A nanobody against a YCII-related domain

This site on a YCII-related domain-containing protein from Actinomycetota poses a problem of mixed chemistry. Aliphatic side chains lie among acidic and basic ones, across helix, strand and loop, so a binder has to cover the greasy parts without burying an unpartnered charge. All structures and binding effects here are calculated estimates that experiments would have to confirm.

The target: MFLLRATYNRPIEEVDQLLEGHKAWIMKNFDEGRILLTARQVPLTGGIILARGESAEEMWAMLEEDPFKSSGMADYEVLEYAPVRAAEGVEGLLED

The starting nanobody: EVQLVESGGGLVQAGGSLRLSCVASGINFISDVLAWYRQPPGNERDWVATIFLTTTYYADSVKGRFTVSRDNAKNTLYLQMNSLEPEDTATYYCWDRDNSIWGQGTLVTVSS

Computed backbone of the complex, before any changes:
């Protein structure tokens, strides 16, 4: 399991110019089972993605297809984690 | 179905004030990123302001004059516009970033 943390390098209105491509990339990866959850940082300085994959290299390859990453509008951090416990109703977060 | 409906536009003299409303339905109003854009006659849409939770963002051209806010109980986004200038003349749109949905717009005309 991987946590992908995006941090915006540009003002929100510039980032939003790429939003449609970013959303398409998100939906593709949801449909293909690689993304489990997306979230916004509070305040709105970036986002968080929970993803499945076999390696950090696979995650970086997936991220290069994100217009936010490929354009330089956002920097990403990739953290691998092993799920330990999940609350009732979100047990799917424990699956690999 | 997601819908956004703007109201409150009209004719106002320079230096005046106007408050726009955008009533939303079918969205997660509390957690969505909501924004105001405006389209001057014959031009492209320009960003005006964004609100996410309690955080607000403004274009430089409206800072100190415009205030974006929301009433979560009424699912309504507001834009308070003060010290209006003729260059503020535009059709104003609300936008839900999460759903990529625009309202129909409300016309603001600022006369000199």
């Amino acid at each position: 399991m991987f946590l992908l943390r995006a941090t915006y390098n540009r003002p929100i209105e510039e980032v939003d110019q790429l939003l449609e491509g970013h959303k398409a990339w998100i939906m593709k990866n949801f449909d293909e089972g690689r993304i489990l959850l997306t979230a916004r940082q509070v305040p709105l300085t970036g986002g968080i993605i929970l993803a499945r994959g076999e390696s950090a290299e696979e995650m970086w390859a997936m991220l290069e297809e994100d217009p936010f990453k490929s354009s330089g509008m956002a920097d990403y951090e990739v953290l691998e984690y092993a799920p330990v416990r999940a609350a009732e109703g979100v047990e799917g977060l424990l699956e690999d | 179905e997601v819908q956004l409906v703007e109201s409150g536009g009209g004719l106002v003299q320079a230096g005046g004030s106007l408050r726009l409303s955008c009533v939303a339905s079918g969205i997660n109003f509390i957690s969505d990123v909501l924004a105001w854009y405006r389209q001057p006659p014959g031009n492209e849409r320009d960003w005006v302001a964004t609100i996410f939770l309690t955080t607000t963002y403004y274009a430089d051209s409206v800072k100190g004059r415009f205030t974006v806010s929301r009433d979560n109980a009424k699912n309504t986004l507001y834009l308070q516009m003060n010290s209006l200038e003729p260059e503020d003349t535009a059709t104003y749109y609300c936008w839900d970033r999460d759903n990529s949905i625009w309202g129909q717009g409300t016309l603001v005309t600022v006369s000199s």

Numbering is sequential along each chain, not by an antibody scheme. Each mutant is made from the incumbent, the best design so far, and compared with it. The first incumbent is the starting nanobody, which cannot be placed on the target with confidence.

1. With F52→E in CDR2 and W95→I and D98→Q in CDR3, the nanobody is predicted to bind worse. Two aromatics go and an acid moves between loops, but neither design docks reliably, so no contacts explain the result.

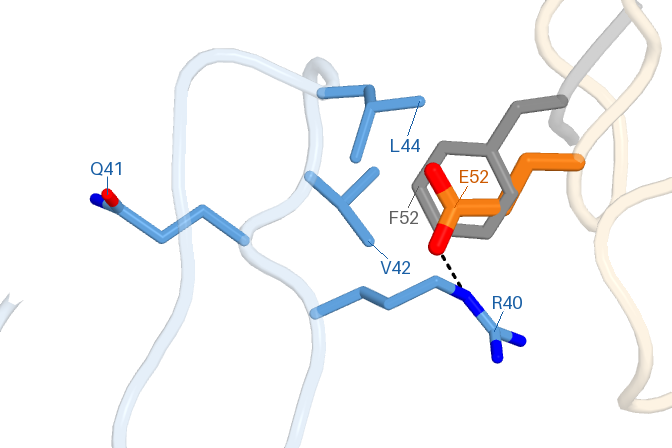
Binder change F52→E near target R40, V42 and L44, with the old side chain gray, the new one orange and target residues blue. Each close-up shows one of several predicted models, with close polar atoms joined by dashes; some don't hold up in repeat predictions, and the text doesn't count them.

2. Carrying L53→S and Y57→W in CDR2 and D98→N in CDR3, the binder is expected to bind worse than the incumbent. Redistributing bulk in CDR2 and neutralizing the acid leave its placement uncertain.

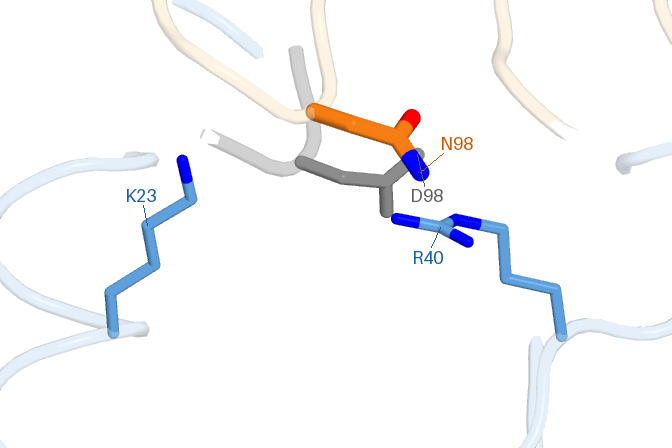
Binder change D98→N near target K23 and R40.

3. Following V33→D in CDR1, F52→W in CDR2 and S100→H in CDR3, the target is modelled as less well bound. Burying a new carboxylate can be costly, but without a credible pose that is conjecture.

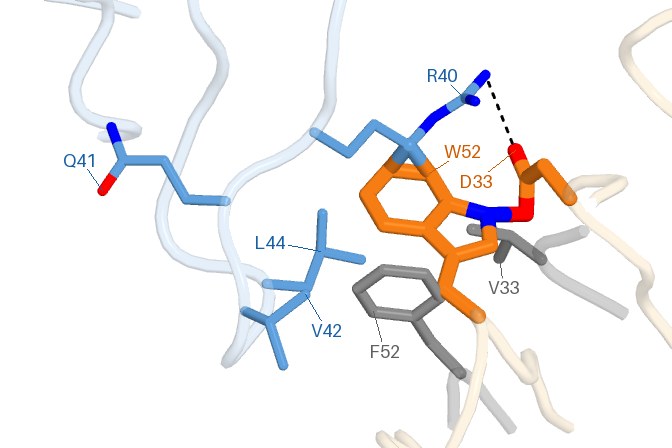
Binder changes F52→W and V33→D near target R40, V42 and L44.

4. For the V33→F, F52→Y mutant, predicted binding deteriorates. An extra ring in CDR1 and a hydroxyl in CDR2 bring no defined interface.

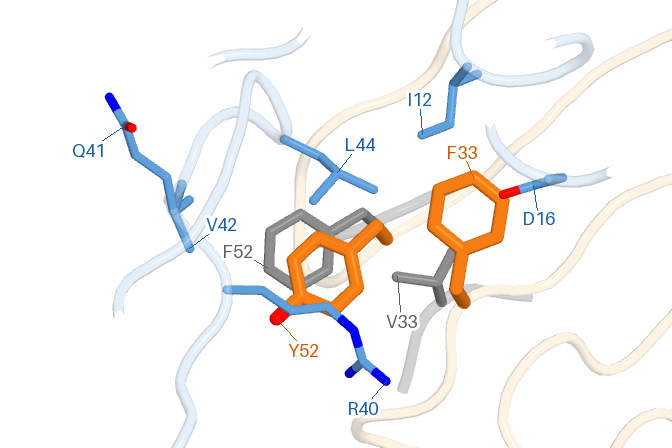
Binder changes F52→Y and V33→F near target I12, D16, R40 and L44.

5. There is reason to expect that R97→S, D98→E and N99→S, all in CDR3, make binding weaker. The loop loses a positive charge and stays polar, and the binder remains unplaced.

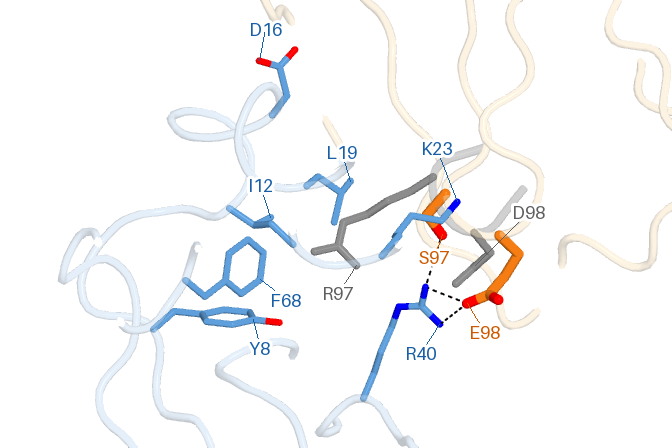
Binder changes R97→S and D98→E near target D16, L19, K23 and R40.

6. For computed binding, S31→G in CDR1 with Y57→F in CDR2 is detrimental. Each removes a hydroxyl, and glycine allows more backbone freedom, but there is no trustworthy geometry in which to judge either.

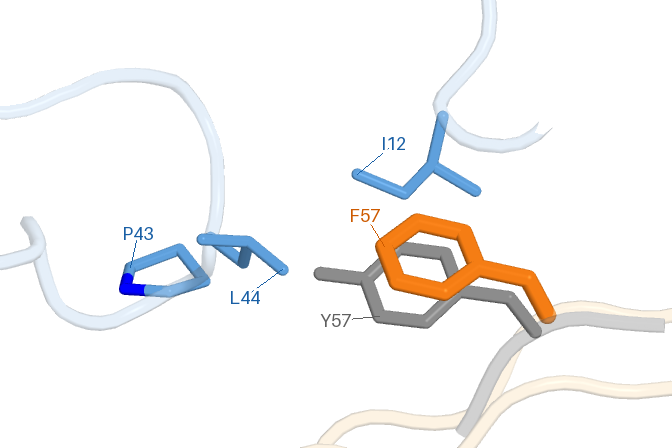
Binder change Y57→F near target I12, P43 and L44.

7. The mutant with Y57→V in CDR2 and W95→M in CDR3 is predicted to bind worse. Both rings give way to smaller hydrophobic groups, and the docking stays unresolved.

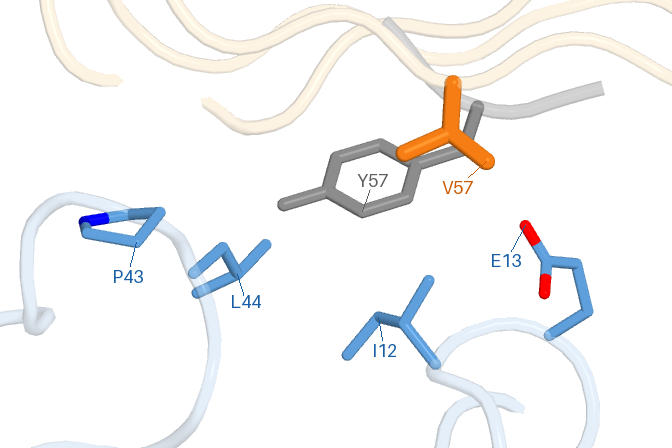
Binder change Y57→V near target I12, E13, P43 and L44.

8. Carrying F52→L, T55→I and Y57→S, the binder is modelled as weaker than the incumbent. CDR2 loses two aromatics and gains aliphatic surface without settling on the target.

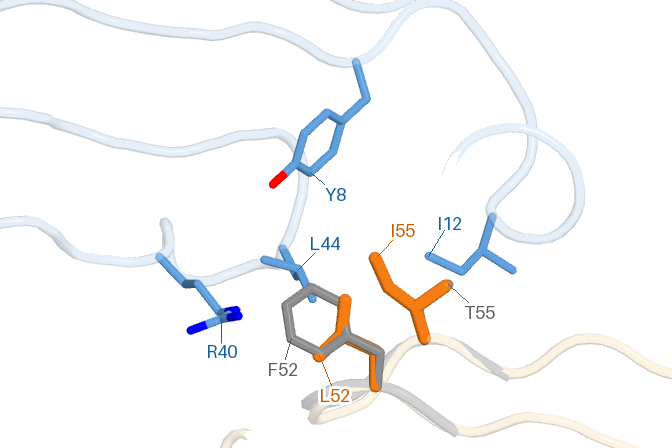
Binder changes F52→L and T55→I near target Y8, I12, R40 and L44, with the old binder laid onto the new pose.

9. After V33→H, F52→Y and R97→N, one in each CDR, the target is expected to be bound less well. All the new side chains can hydrogen-bond, but the model is too uncertain to assign partners.

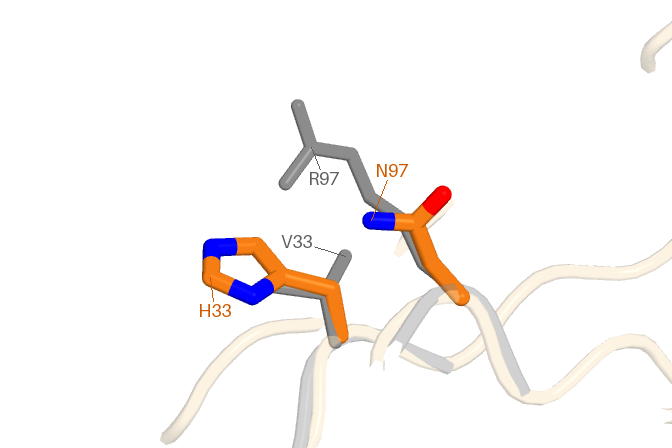
Binder changes R97→N and V33→H, with the old binder laid onto the new pose and no target residue close enough to draw.

10. For the S31→D, V33→D mutant, computed binding declines. CDR1 becomes more acidic, yet no dependable pairing with the target's basic residues emerges. The starting nanobody remains the incumbent.

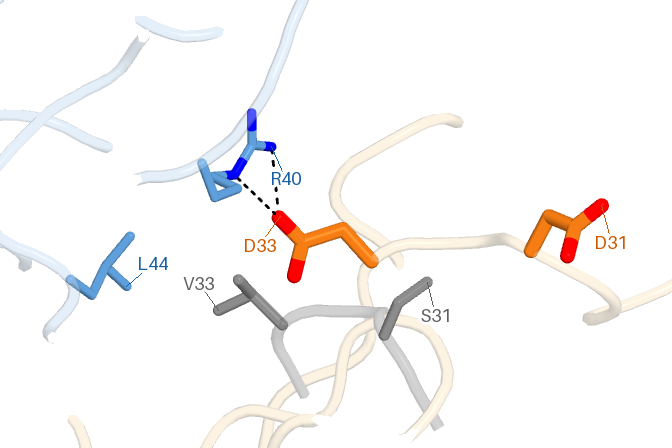
Binder changes V33→D and S31→D near target R40 and L44.

11. We can expect L53→Y and T55→S in CDR2, with R97→W in CDR3, to make binding stronger. A defined pose appears. Binder W97 lies against target I12, V15 and L19 in the helix and L44 in the loop, and makes a backbone hydrogen bond to target K23. Binder Y53 rests on target V42, while S55 grazes target P43. An indole plausibly suits that aliphatic patch better than a charged arginine, though the changes are not separated. All three are carried forward.

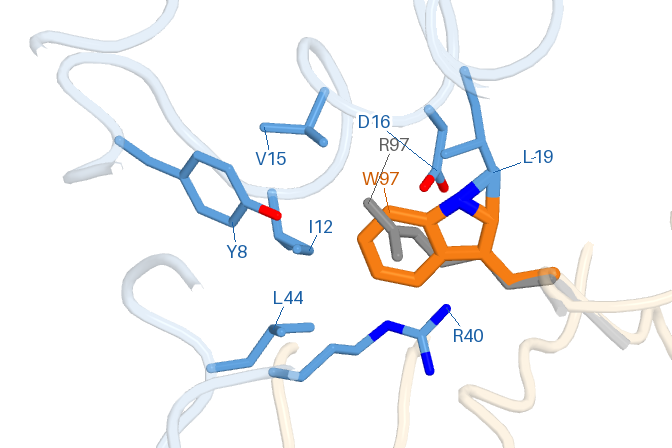
Binder change R97→W near target I12, V15, L19 and L44.

12. For predicted binding, F52→Q and Y57→F in CDR2, with S100→F in CDR3, are severely detrimental. In the incumbent, F52 covers target R40, V42 and L44, Y57 leans on target L44 and hydrogen-bonds to its backbone, and S100 hydrogen-bonds to target K23. The mutant gives up a packing ring and both hydroxyls, and its pose is no longer reliable. Any of these losses could be responsible, and none of the changes is kept.

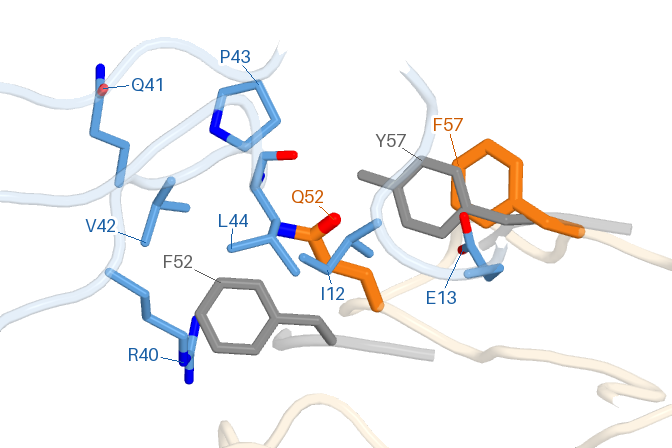
Binder changes F52→Q and Y57→F near target I12, R40, V42 and L44.

13. With N28→D in CDR1, Y57→M in CDR2 and N99→Y in CDR3, the nanobody is predicted to bind better. M57 forgoes the hydrogen bond to the target's L44 backbone but packs against both target I12 and L44, so that bond seems dispensable. Binder S55 also settles onto target P43. Binder position 28 has no persistent contact before or after, and 99 only brushes target K23 either way. Broader hydrophobic packing may explain the gain, but no change is isolated. This mutant becomes the incumbent.

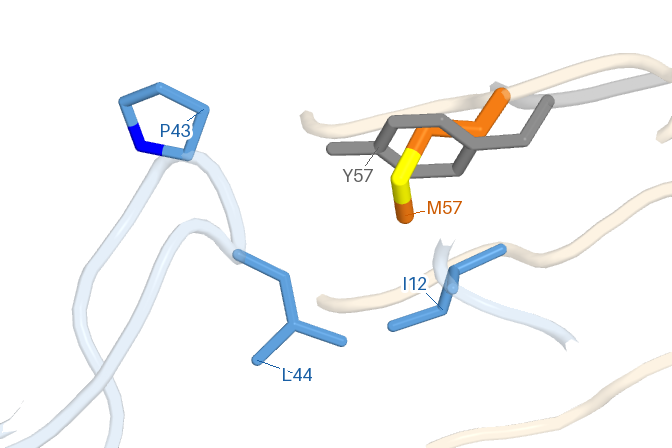
Binder change Y57→M near target I12, P43 and L44.

14. Carrying F52→Y in CDR2 and D98→E in CDR3, the binder is expected to bind worse than the incumbent. F52 sits against target R40, V42 and L44, while D98 makes a salt bridge to that same arginine and a backbone hydrogen bond to target K23. Both changes are conservative, yet the pose becomes uncertain. Perhaps the fit around target R40 has no room for an added hydroxyl or a longer acid. The incumbent stands.

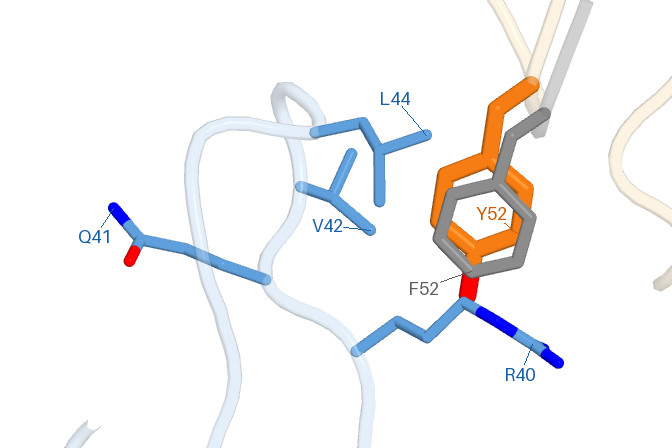
Binder change F52→Y near target R40, V42 and L44.

15. Following M57→Y in CDR2 and W95→N in CDR3, the target is modelled as bound far better. The restored Y57 packs on target I12 but not L44. W95 had lain against target D16 and L19, whereas N95 makes no lasting contact. Binder Y37, in the framework, now meets target D16, and binder T50 meets I12; binder W47 leaves I12 and S55 eases off P43. Removing a bulky indole may let the nanobody reseat, although shrinking it to isoleucine or methionine, alongside other changes, did not help the starting design. Both changes are retained, and the credit cannot be divided.

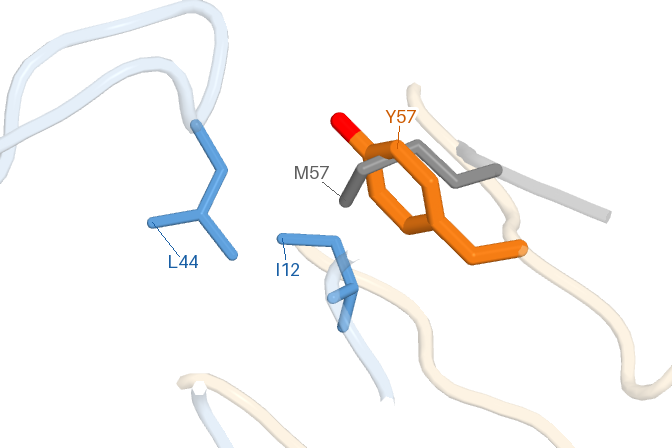
Binder change M57→Y near target I12 and L44.

16. For the mutant with S55→T in CDR2 and W97→F in CDR3, predicted binding deteriorates sharply, and confidence in the pose is lost. Binder S55 only skims target P43. W97, however, spans target V15, D16, L19, R40 and L44, with a hydrogen bond to D16 and a backbone one to K23. Phenylalanine is smaller and lacks the indole NH, making it the likelier culprit, though threonine's extra methyl is not excluded. Neither change is kept.

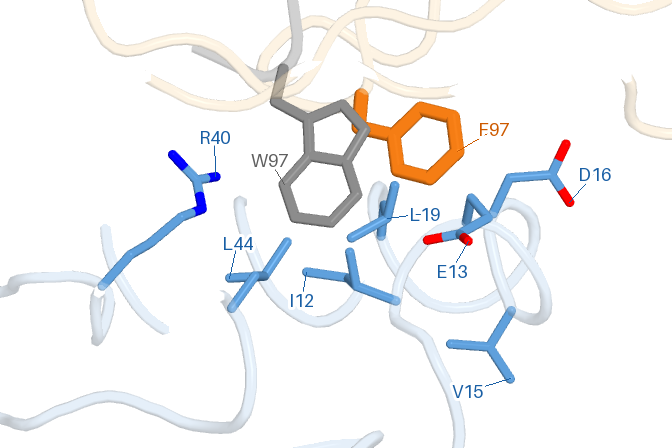
Binder change W97→F near target V15, D16, L19, R40 and L44.

The best design overall is mutant 15, which differs from the start by N28→D, L53→Y, T55→S, W95→N, R97→W and N99→Y. It is predicted to bind far better than the start, with a moderately confident interface.

Its sequence: EVQLVESGGGLVQAGGSLRLSCVASGIDFISDVLAWYRQPPGNERDWVATIFYTSTYYADSVKGRFTVSRDNAKNTLYLQMNSLEPEDTATYYCNDWDYSIWGQGTLVTVSS

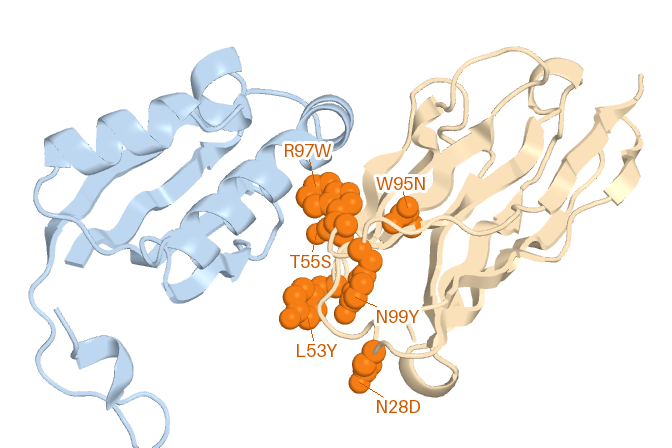
The final complex, with the target pale blue, the binder pale orange and side chains that differ from the start as orange spheres.

The predictions favor a tryptophan at binder position 97, large enough to bridge the target's helix and L44 and able to donate a hydrogen bond to target D16. Around it they favor hydrophobic cover: binder F52 and V33 over target R40 and L44, F52 and Y53 on target V42, and Y57 and T50 on target I12. Methionine also serves at 57. The target's charges are met by short polar side chains, with binder D98 pairing with R40 and binder S100 hydrogen-bonding to E20 and K23. The framework contributes too, through Y37 on target D16 and W47 on target E13.

In this pose, the models favor asparagine over tryptophan at binder position 95. They argue against arginine or a smaller ring at 97, added polarity at 52, a longer acid at 98 and bulk at 100. Each preference is inferred from changes made in combination, so none is established on its own.